# Designing a minibinder against a Pseudomonas DUF2384 protein

The starting design is a 68-residue minibinder with three helices, the first two of which form most of its interface. Its target is a DUF2384 domain-containing protein from Pseudomonas.

Target sequence: MLIPQKPVRPSLLREAKMLAMGKTRILNSGDWLTAQEVAELAQLKTTNARSQPNKWKRAGRIFALRHEGVDYFPAYGLDPLTGYRPLADLAEVVAILESKKDGWGMAFWFGSSNSMLAGKPPKEVLKDFPESVVDAAKDEVCRIFHG

Starting binder: SELDELDEDEEEVFVRMFRLWREYQRAGREADRRRIREDIYALSFYAEIKGMDPALRLFKRLFRRFFQ

Structure prediction before any mutation:
């Protein structure tokens, strides 16, 4: 199969490489837990404790990124006050974002400086000011529609 | 054709990956092959993050052995 000669921006590969570096920073941030690690943290005592985080994900209570065939869950989405169950307000944020973002897209968004949040990343704001994070998520989805 | 399903940005990414794939096929040195492979993986992740699933699916279907 032959491809037509289409112009390609000189910056495209550089942008892709910068994004790949961002992937590495996310994986090394210390935020990401396997289902087993979540189960241990939350002290889940059921027969299938390791299946609980994926059940939460399927129910829309939390999101995960997938890396090398393994799902990882964000520690910043878990509430120590409820025994490390998903933060109550996270479900609304996930519901807003999932129309336009997969788990990696959400991970990048939660980890990136956000102008609606005074330059703080949503992961740092979510617990204390969930309504602000909801508003930022709505703005993010609206902006994507514009191109 | 299969390219008709791609929007302009998706086609741009696909073309860049395709050119890298051609360079990979011609590269004789392992250091060059490793560098080109890393560049292709970076673009495939870029396509994933930007929601360019049609471009990524097309590339993976046509060059399945590369993505294993």
């Amino acid at each position: 199969m032959l491809i037509p000669q289409k112009p390609v921006r000189p910056s495209l590969l550089r942008e892709a490489k910068m994004l790949a570096m961002g992937k590495t920073r996310i994986l090394n941030s210390g935020d990401w837990l396997t289902a087993q690690e979540v189960a241990e943290l939350a002290q889940l005592k059921t027969t299938n404790a390791r299946s609980q985080p994926n059940k939460w994900k399927r129910a829309g209570r939390i999101f995960a990124l997938r890396h090398e065939g393994v799902d990882y869950f964000p520690a910043y989405g878990l509430d120590p006050l409820t025994g490390y169950r998903p933060l109550a307000d996270l479900a609304e944020v996930v519901a807003i974002l999932e129309s336009k973002k997969d788990g990696w897209g959400m991970a990048f968004w939660f980890g990136s400086s956000n102008s609606m949040l005074a330059g703080k990343p949503p992961k740092e704001v979510l617990k204390d000011f969930p309504e602000s994070v909801v508003d930022a998520a709505k703005d993010e989805v609206c902006r994507i529609f514009h191109g | 054709s299969e390219l008709d399903e791609l929007d302009e940005d998706e086609e741009e990414v696909f073309v860049r990956m395709f050119r890298l794939w051609r360079e990979y096929q011609r590269a004789g040195r392992e250091a060059d092959r490793r560098r080109i492979r890393e560049d292709i993986y970076a673009l495939s992740f870029y396509a994933e993050i930007k929601g360019m699933d049609p471009a990524l699916r097309l590339f993976k279907r046509l060059f399945r052995r590369f993505f294993q």

All structures and binding effects here are computed with a model, not measured.

Binder helix 1 follows the target's N-terminal loop, where binder E12 forms both a salt bridge and a backbone hydrogen bond with target R9. Binder helix 2 lays L43 and Y46 against the helical surface around target L12 and A16. Further along, binder F45 and I49 share a hydrophobic patch made of target L19, W104 and F108, and binder E48 lies near target D102.

Each variant is built on and compared with the parent sequence, meaning the best design so far. Substitutions always refer to the binder.

## R16→A and I49→M

Given R16→A and I49→M, binding is predicted to rise. Binder A16 keeps the arginine's contact with target V8 but gives up target L12, while binder M49 meets target L19, W104 and F108, as the isoleucine does. Binder Y46 loses a hydrogen bond to target R9.

Flexible methionine may fit the patch better, but the contacts do not explain the gain, and neither substitution can be credited alone. Both enter the parent sequence.

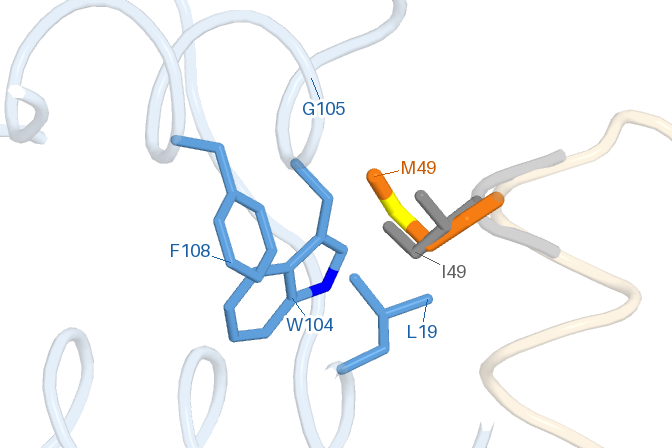
I49→M beside target L19, W104, G105 and F108, with the old side chain gray, the new one orange and target residues blue. Throughout, dashed lines are the polar contacts of just the one model drawn; a bond that most other predictions lack is treated as absent in the text.

## E8→D

Predicted affinity after E8→D stands level with that of the parent sequence. The glutamate only grazes target K6, whereas the shorter aspartate forms a salt bridge with it. Competition from water may leave this ion pair worth little, and E8 stays.

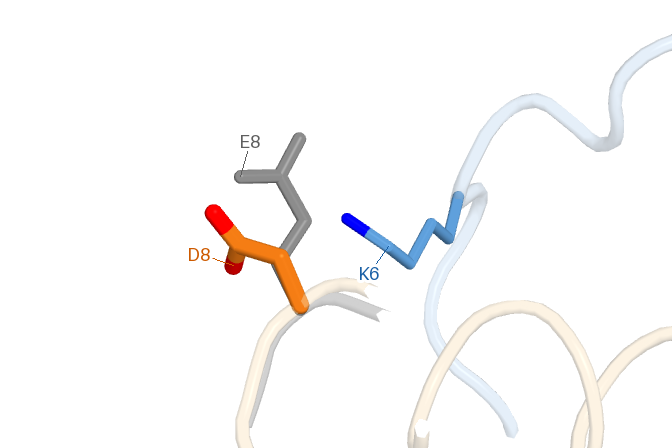
E8→D beside target K6.

## F18→E

Modelled binding after F18→E is about the same. The ring's packing against target I3 disappears, as does that of binder E12 against target K6. Both contacts appear dispensable, but with nothing gained, F18 is retained.

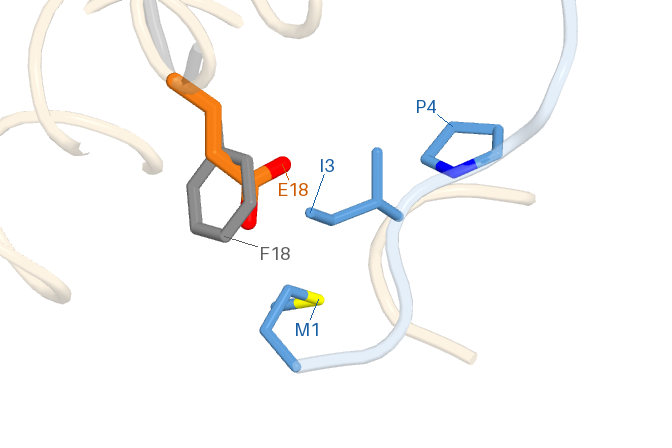
F18→E with target M1, I3 and P4.

## E12→K and F45→D

With E12→K and F45→D, binding is expected to drop sharply. The binder can no longer be placed reliably on the target. One substitution reverses the charge facing target R9, and the other puts an acid where a ring covers the hydrophobic patch. Either could be responsible, and neither is kept.

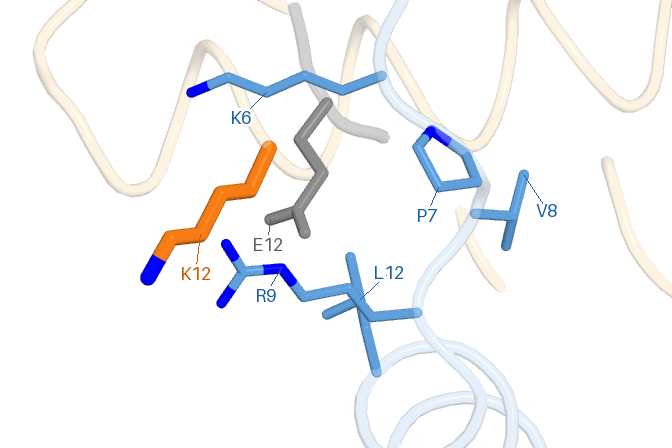
E12→K with target K6, P7, V8, R9 and L12.

## F45→Y and E48→Y

Computed affinity after F45→Y and E48→Y stands far below that of the parent sequence. Binder Y48 replaces a like-charge pairing with a hydrogen bond to target D102. However, binder Y45 holds only target L19, K23 and F108, and both it and binder M49 lose target W104. That loss may outweigh the new bond, although this pair alone cannot separate the two effects.

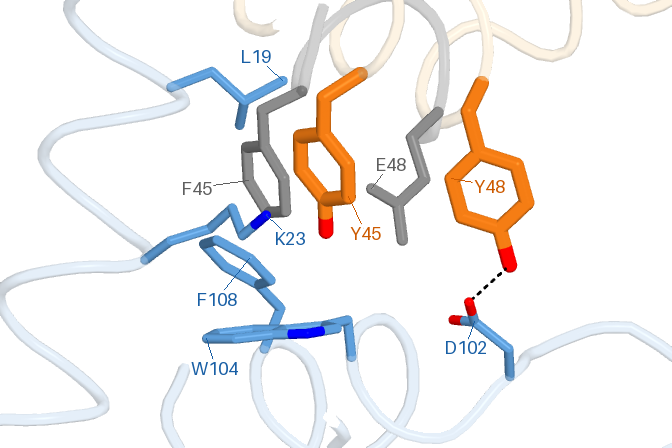
F45→Y and E48→Y among target L19, K23, D102, W104 and F108.

## F45→M and Y46→G

Predicted binding after F45→M and Y46→G is much weaker, and no dependable bound arrangement emerges. The two rings normally cover a surface running from target L12 to target F108. Removing both probably strips out much of the packing, and glycine may also destabilize helix 2.

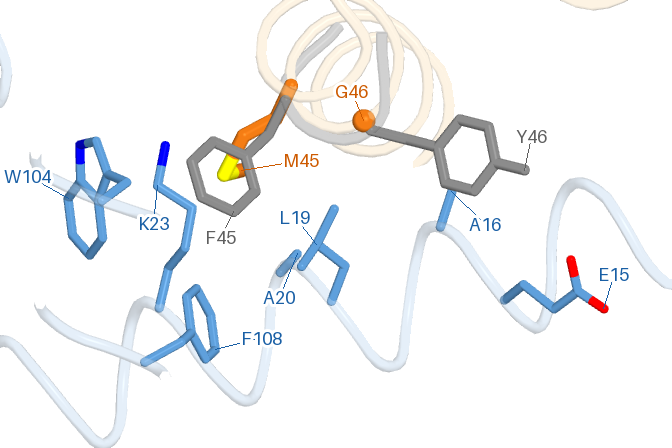
F45→M and Y46→G with target E15, A16, L19, A20, K23, W104 and F108.

## F45→V

Given F45→V, modelled binding drops. Valine keeps target L19 and K23 and adds target A20, but does not reach target W104 or F108. Binder M49 also loses target L19.

There are polar gains: binder Y46 hydrogen-bonds to target R9 again, and binder E48 leaves target D102 for a salt bridge with target K23. These apparently cannot make up for the lost aromatic packing.

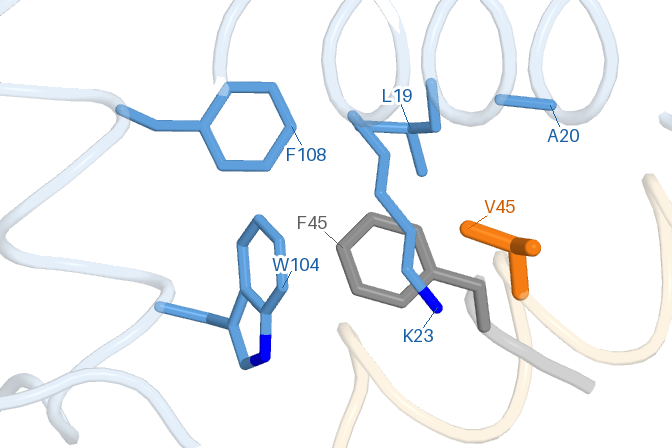
F45→V with target L19, A20, K23, W104 and F108.

## Y46→E

Expected affinity after Y46→E falls far short of the parent sequence's, and the binder's position becomes uncertain. Tyrosine rests on target L12, E15, A16 and L19. Glutamate probably suits this site poorly because it brings a charge onto a largely nonpolar surface, next to the already negative target E15.

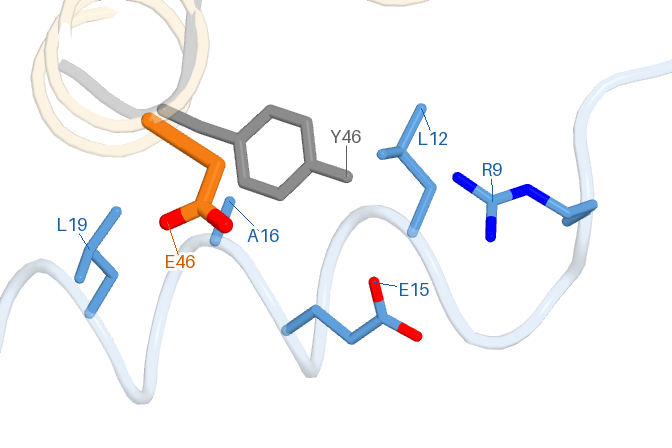
Y46→E, laid onto the parent sequence's pose, with target R9, L12, E15, A16 and L19.

## D39→S and F45→L

Computed binding after D39→S and F45→L is much weaker. Serine still touches target L13 but lacks the aspartate's salt bridge to target K17. Leucine sits against target A20 and K23, away from target L19, W104 and F108. As with valine, hydrophobicity alone seems insufficient at position 45, though the missing salt bridge may share the blame.

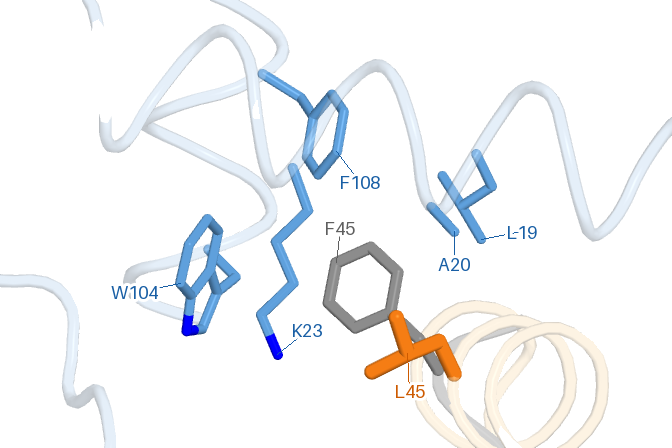
F45→L with target L19, A20, K23, W104 and F108.

## R22→Q

With R22→Q, predicted binding stays about level. Neither side chain makes a lasting contact with the target, which probably explains why removing the charge matters so little. The parent sequence keeps R22.

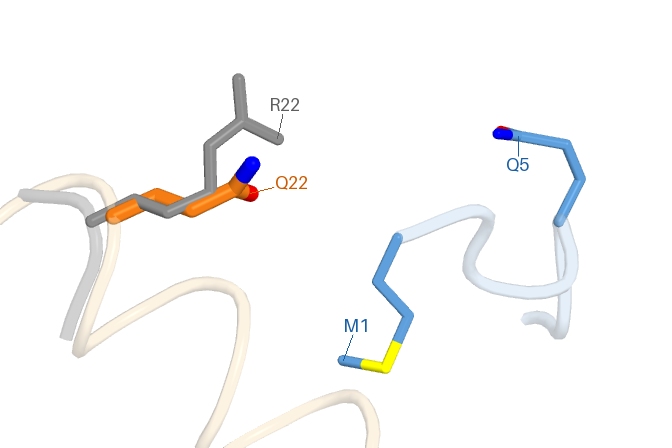
R22→Q with target M1 and Q5.

## F45→D

Modelled affinity after F45→D alone lies far below that of the parent sequence. Aspartate merely brushes target L19 and K23 and loses target W104 and F108. Binder E48 no longer sits near the like charge of target D102, but any relief seems minor beside the cost of offering a short, charged group to a hydrophobic patch.

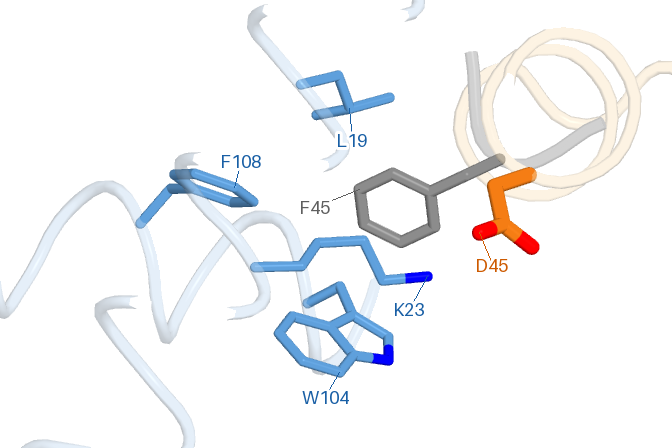
F45→D with target L19, K23, W104 and F108.

## L3→E and F45→Y

Binding after L3→E and F45→Y is predicted to be much weaker. Binder position 3 lets go of target P4, and Y45 settles on target A20 and K23 instead of the hydrophobic patch. Both variants carrying Y45 lose its contact with target W104, suggesting that the added hydroxyl fits poorly, although neither tests it alone.

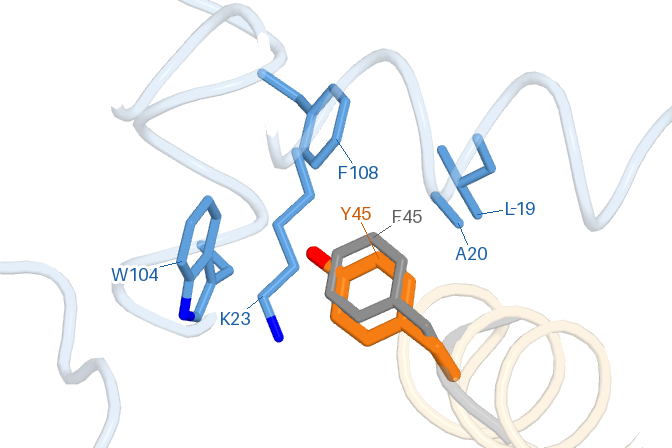
F45→Y with target L19, A20, K23, W104 and F108.

## E12→K

Given E12→K alone, computed binding drops steeply. Glutamate lies against target K6, V8, R9 and L12 and grips both the side chain and the backbone of that arginine. Lysine loses all of this and puts a positive charge near target R9. Binder E11 and V15 also lose target K6 and V8, respectively, so E12 appears to anchor this stretch of helix 1 to the target loop.

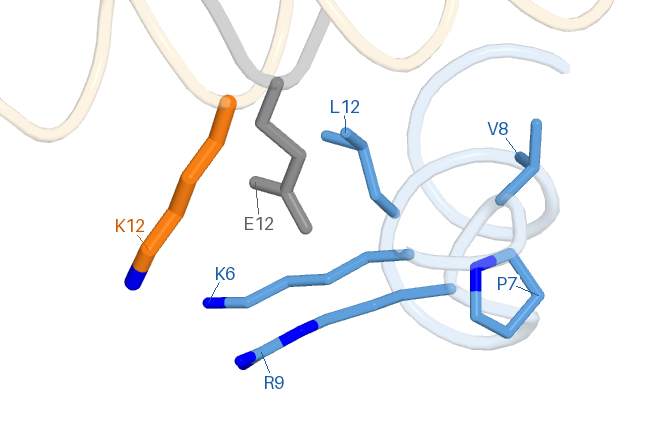
E12→K with target K6, P7, V8, R9 and L12.

## A42→F

Predicted affinity after A42→F stands below that of the parent sequence. Phenylalanine keeps the alanine's contacts with target A16 and K17 and adds target A20, so the contacts alone do not account for the decline. The helices may approach too closely here to accommodate a ring comfortably.

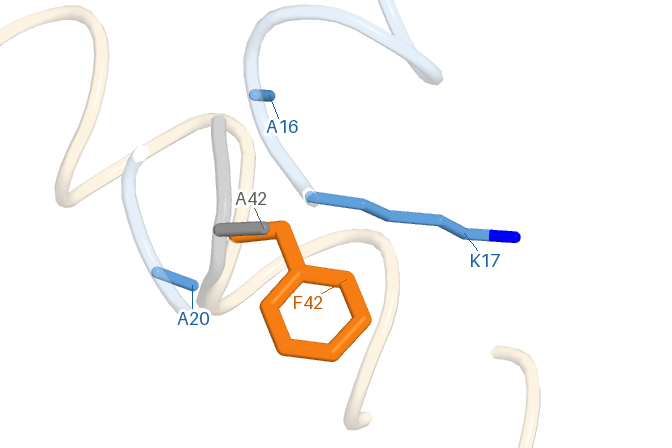
A42→F with target A16, K17 and A20.

## Y46→V

Modelled binding after Y46→V is much weaker. Valine reaches only target A16, giving up target L12, E15 and L19. Since an acid and a small hydrophobic residue both fare badly here, the broad reach of the ring is probably what counts.

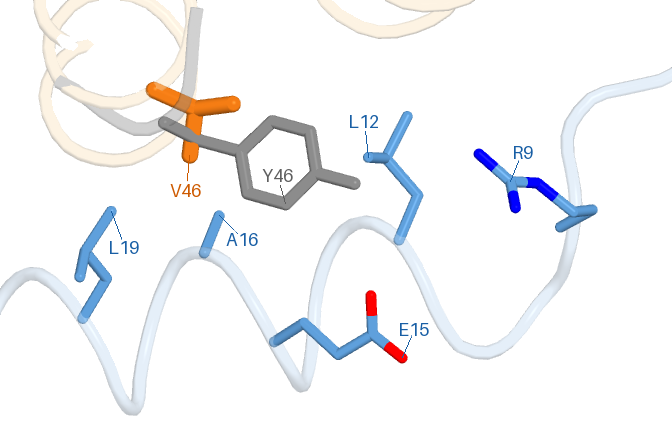
Y46→V with target R9, L12, E15, A16 and L19.

## E48→Y

With E48→Y alone, binding is expected to rise. Glutamate places a negative charge near target D102, whereas tyrosine hydrogen-bonds to that residue and rests against target W104. Relief of repulsion and added packing may both contribute, and Y48 joins the parent sequence.

The same substitution, on the same background, accompanies a large predicted loss when paired with F45→Y. That comparison points to Y45 as the harmful partner, and shows how a double substitution can hide a useful change.

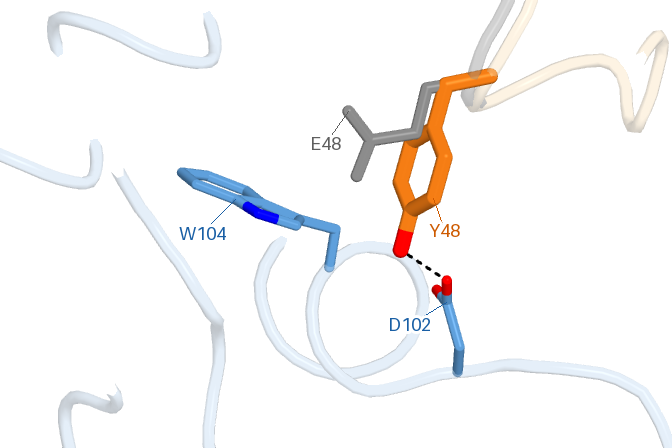
E48→Y with target D102 and W104.

## L43→K

Computed affinity after L43→K stands far below that of the new parent sequence, with no trustworthy placement of the binder. Leucine nestles among target L12, L13 and A16. These nonpolar side chains offer no partner for a charge, so burying lysine there is probably costly.

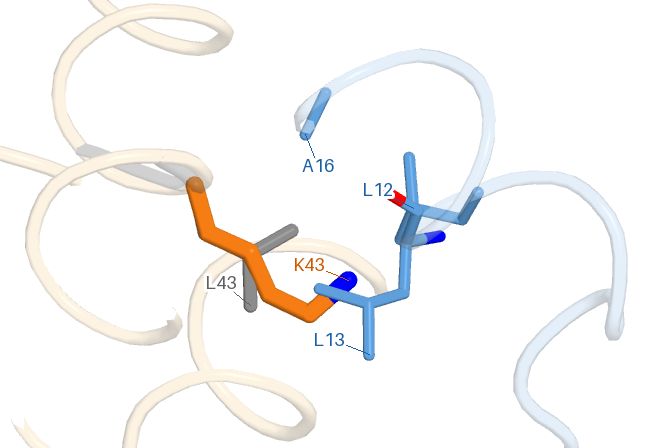
L43→K, laid onto the parent sequence's pose, with target L12, L13 and A16.

## E11→W and A42→L

Predicted binding after E11→W and A42→L is much weaker. Binder position 11 trades target K6 for P4, and position 42 trades target A16 for L13 and K17. Elsewhere, binder L3 loses target P4, binder E12 loses target K6, and binder R19 loses its hydrogen bond to the target K6 backbone.

Tryptophan may displace the target loop, while leucine may crowd the helices, as proposed for F42. Their shares cannot be separated, and neither is kept.

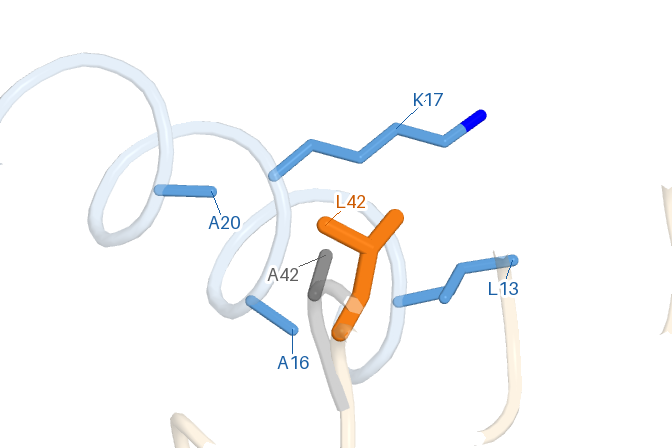
A42→L with target L13, A16, K17 and A20.

## The final design: R16→A, E48→Y and I49→M

The best design carries these three substitutions. It is predicted to bind far better than the starting design, and its interface is modelled with confidence.

Final binder: SELDELDEDEEEVFVAMFRLWREYQRAGREADRRRIREDIYALSFYAYMKGMDPALRLFKRLFRRFFQ

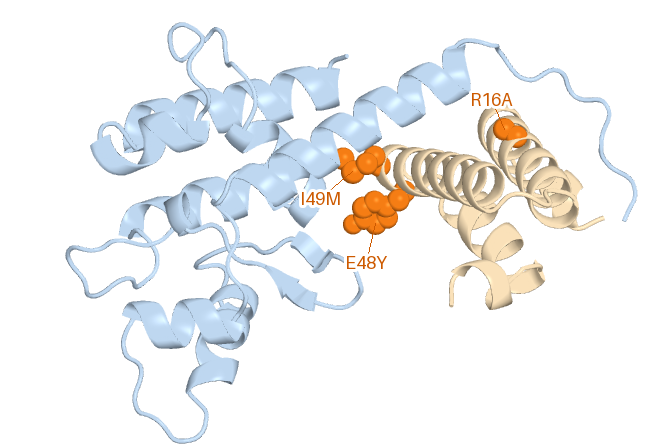
The whole final complex, with the target pale blue, the binder pale orange and side chains that differ from the start as orange spheres.

## What this target wants from a binder

The predictions favor a hydrophobic face on binder helix 2. Position 45 does best as phenylalanine, spanning target L19, W104 and F108; every variant that replaces it fares worse, even with tyrosine. Position 46 favors a broad ring, whose hydroxyl also bonds to target E15 in the final design. Position 43 suits a nonpolar residue such as leucine, and position 42 a small one such as alanine.

Around this core, the predictions favor glutamate at binder position 12 to hold target R9, and tyrosine at 48 to meet target D102 and W104. Binder A16 and M49 are supported only as a pair, while the changes tried at binder positions 8, 18 and 22 make little difference.

The changes to avoid, by these predictions, are a positive charge facing target R9, charged residues at binder positions 43, 45 or 46, smaller side chains in place of the rings at 45 and 46, and bulk at 42.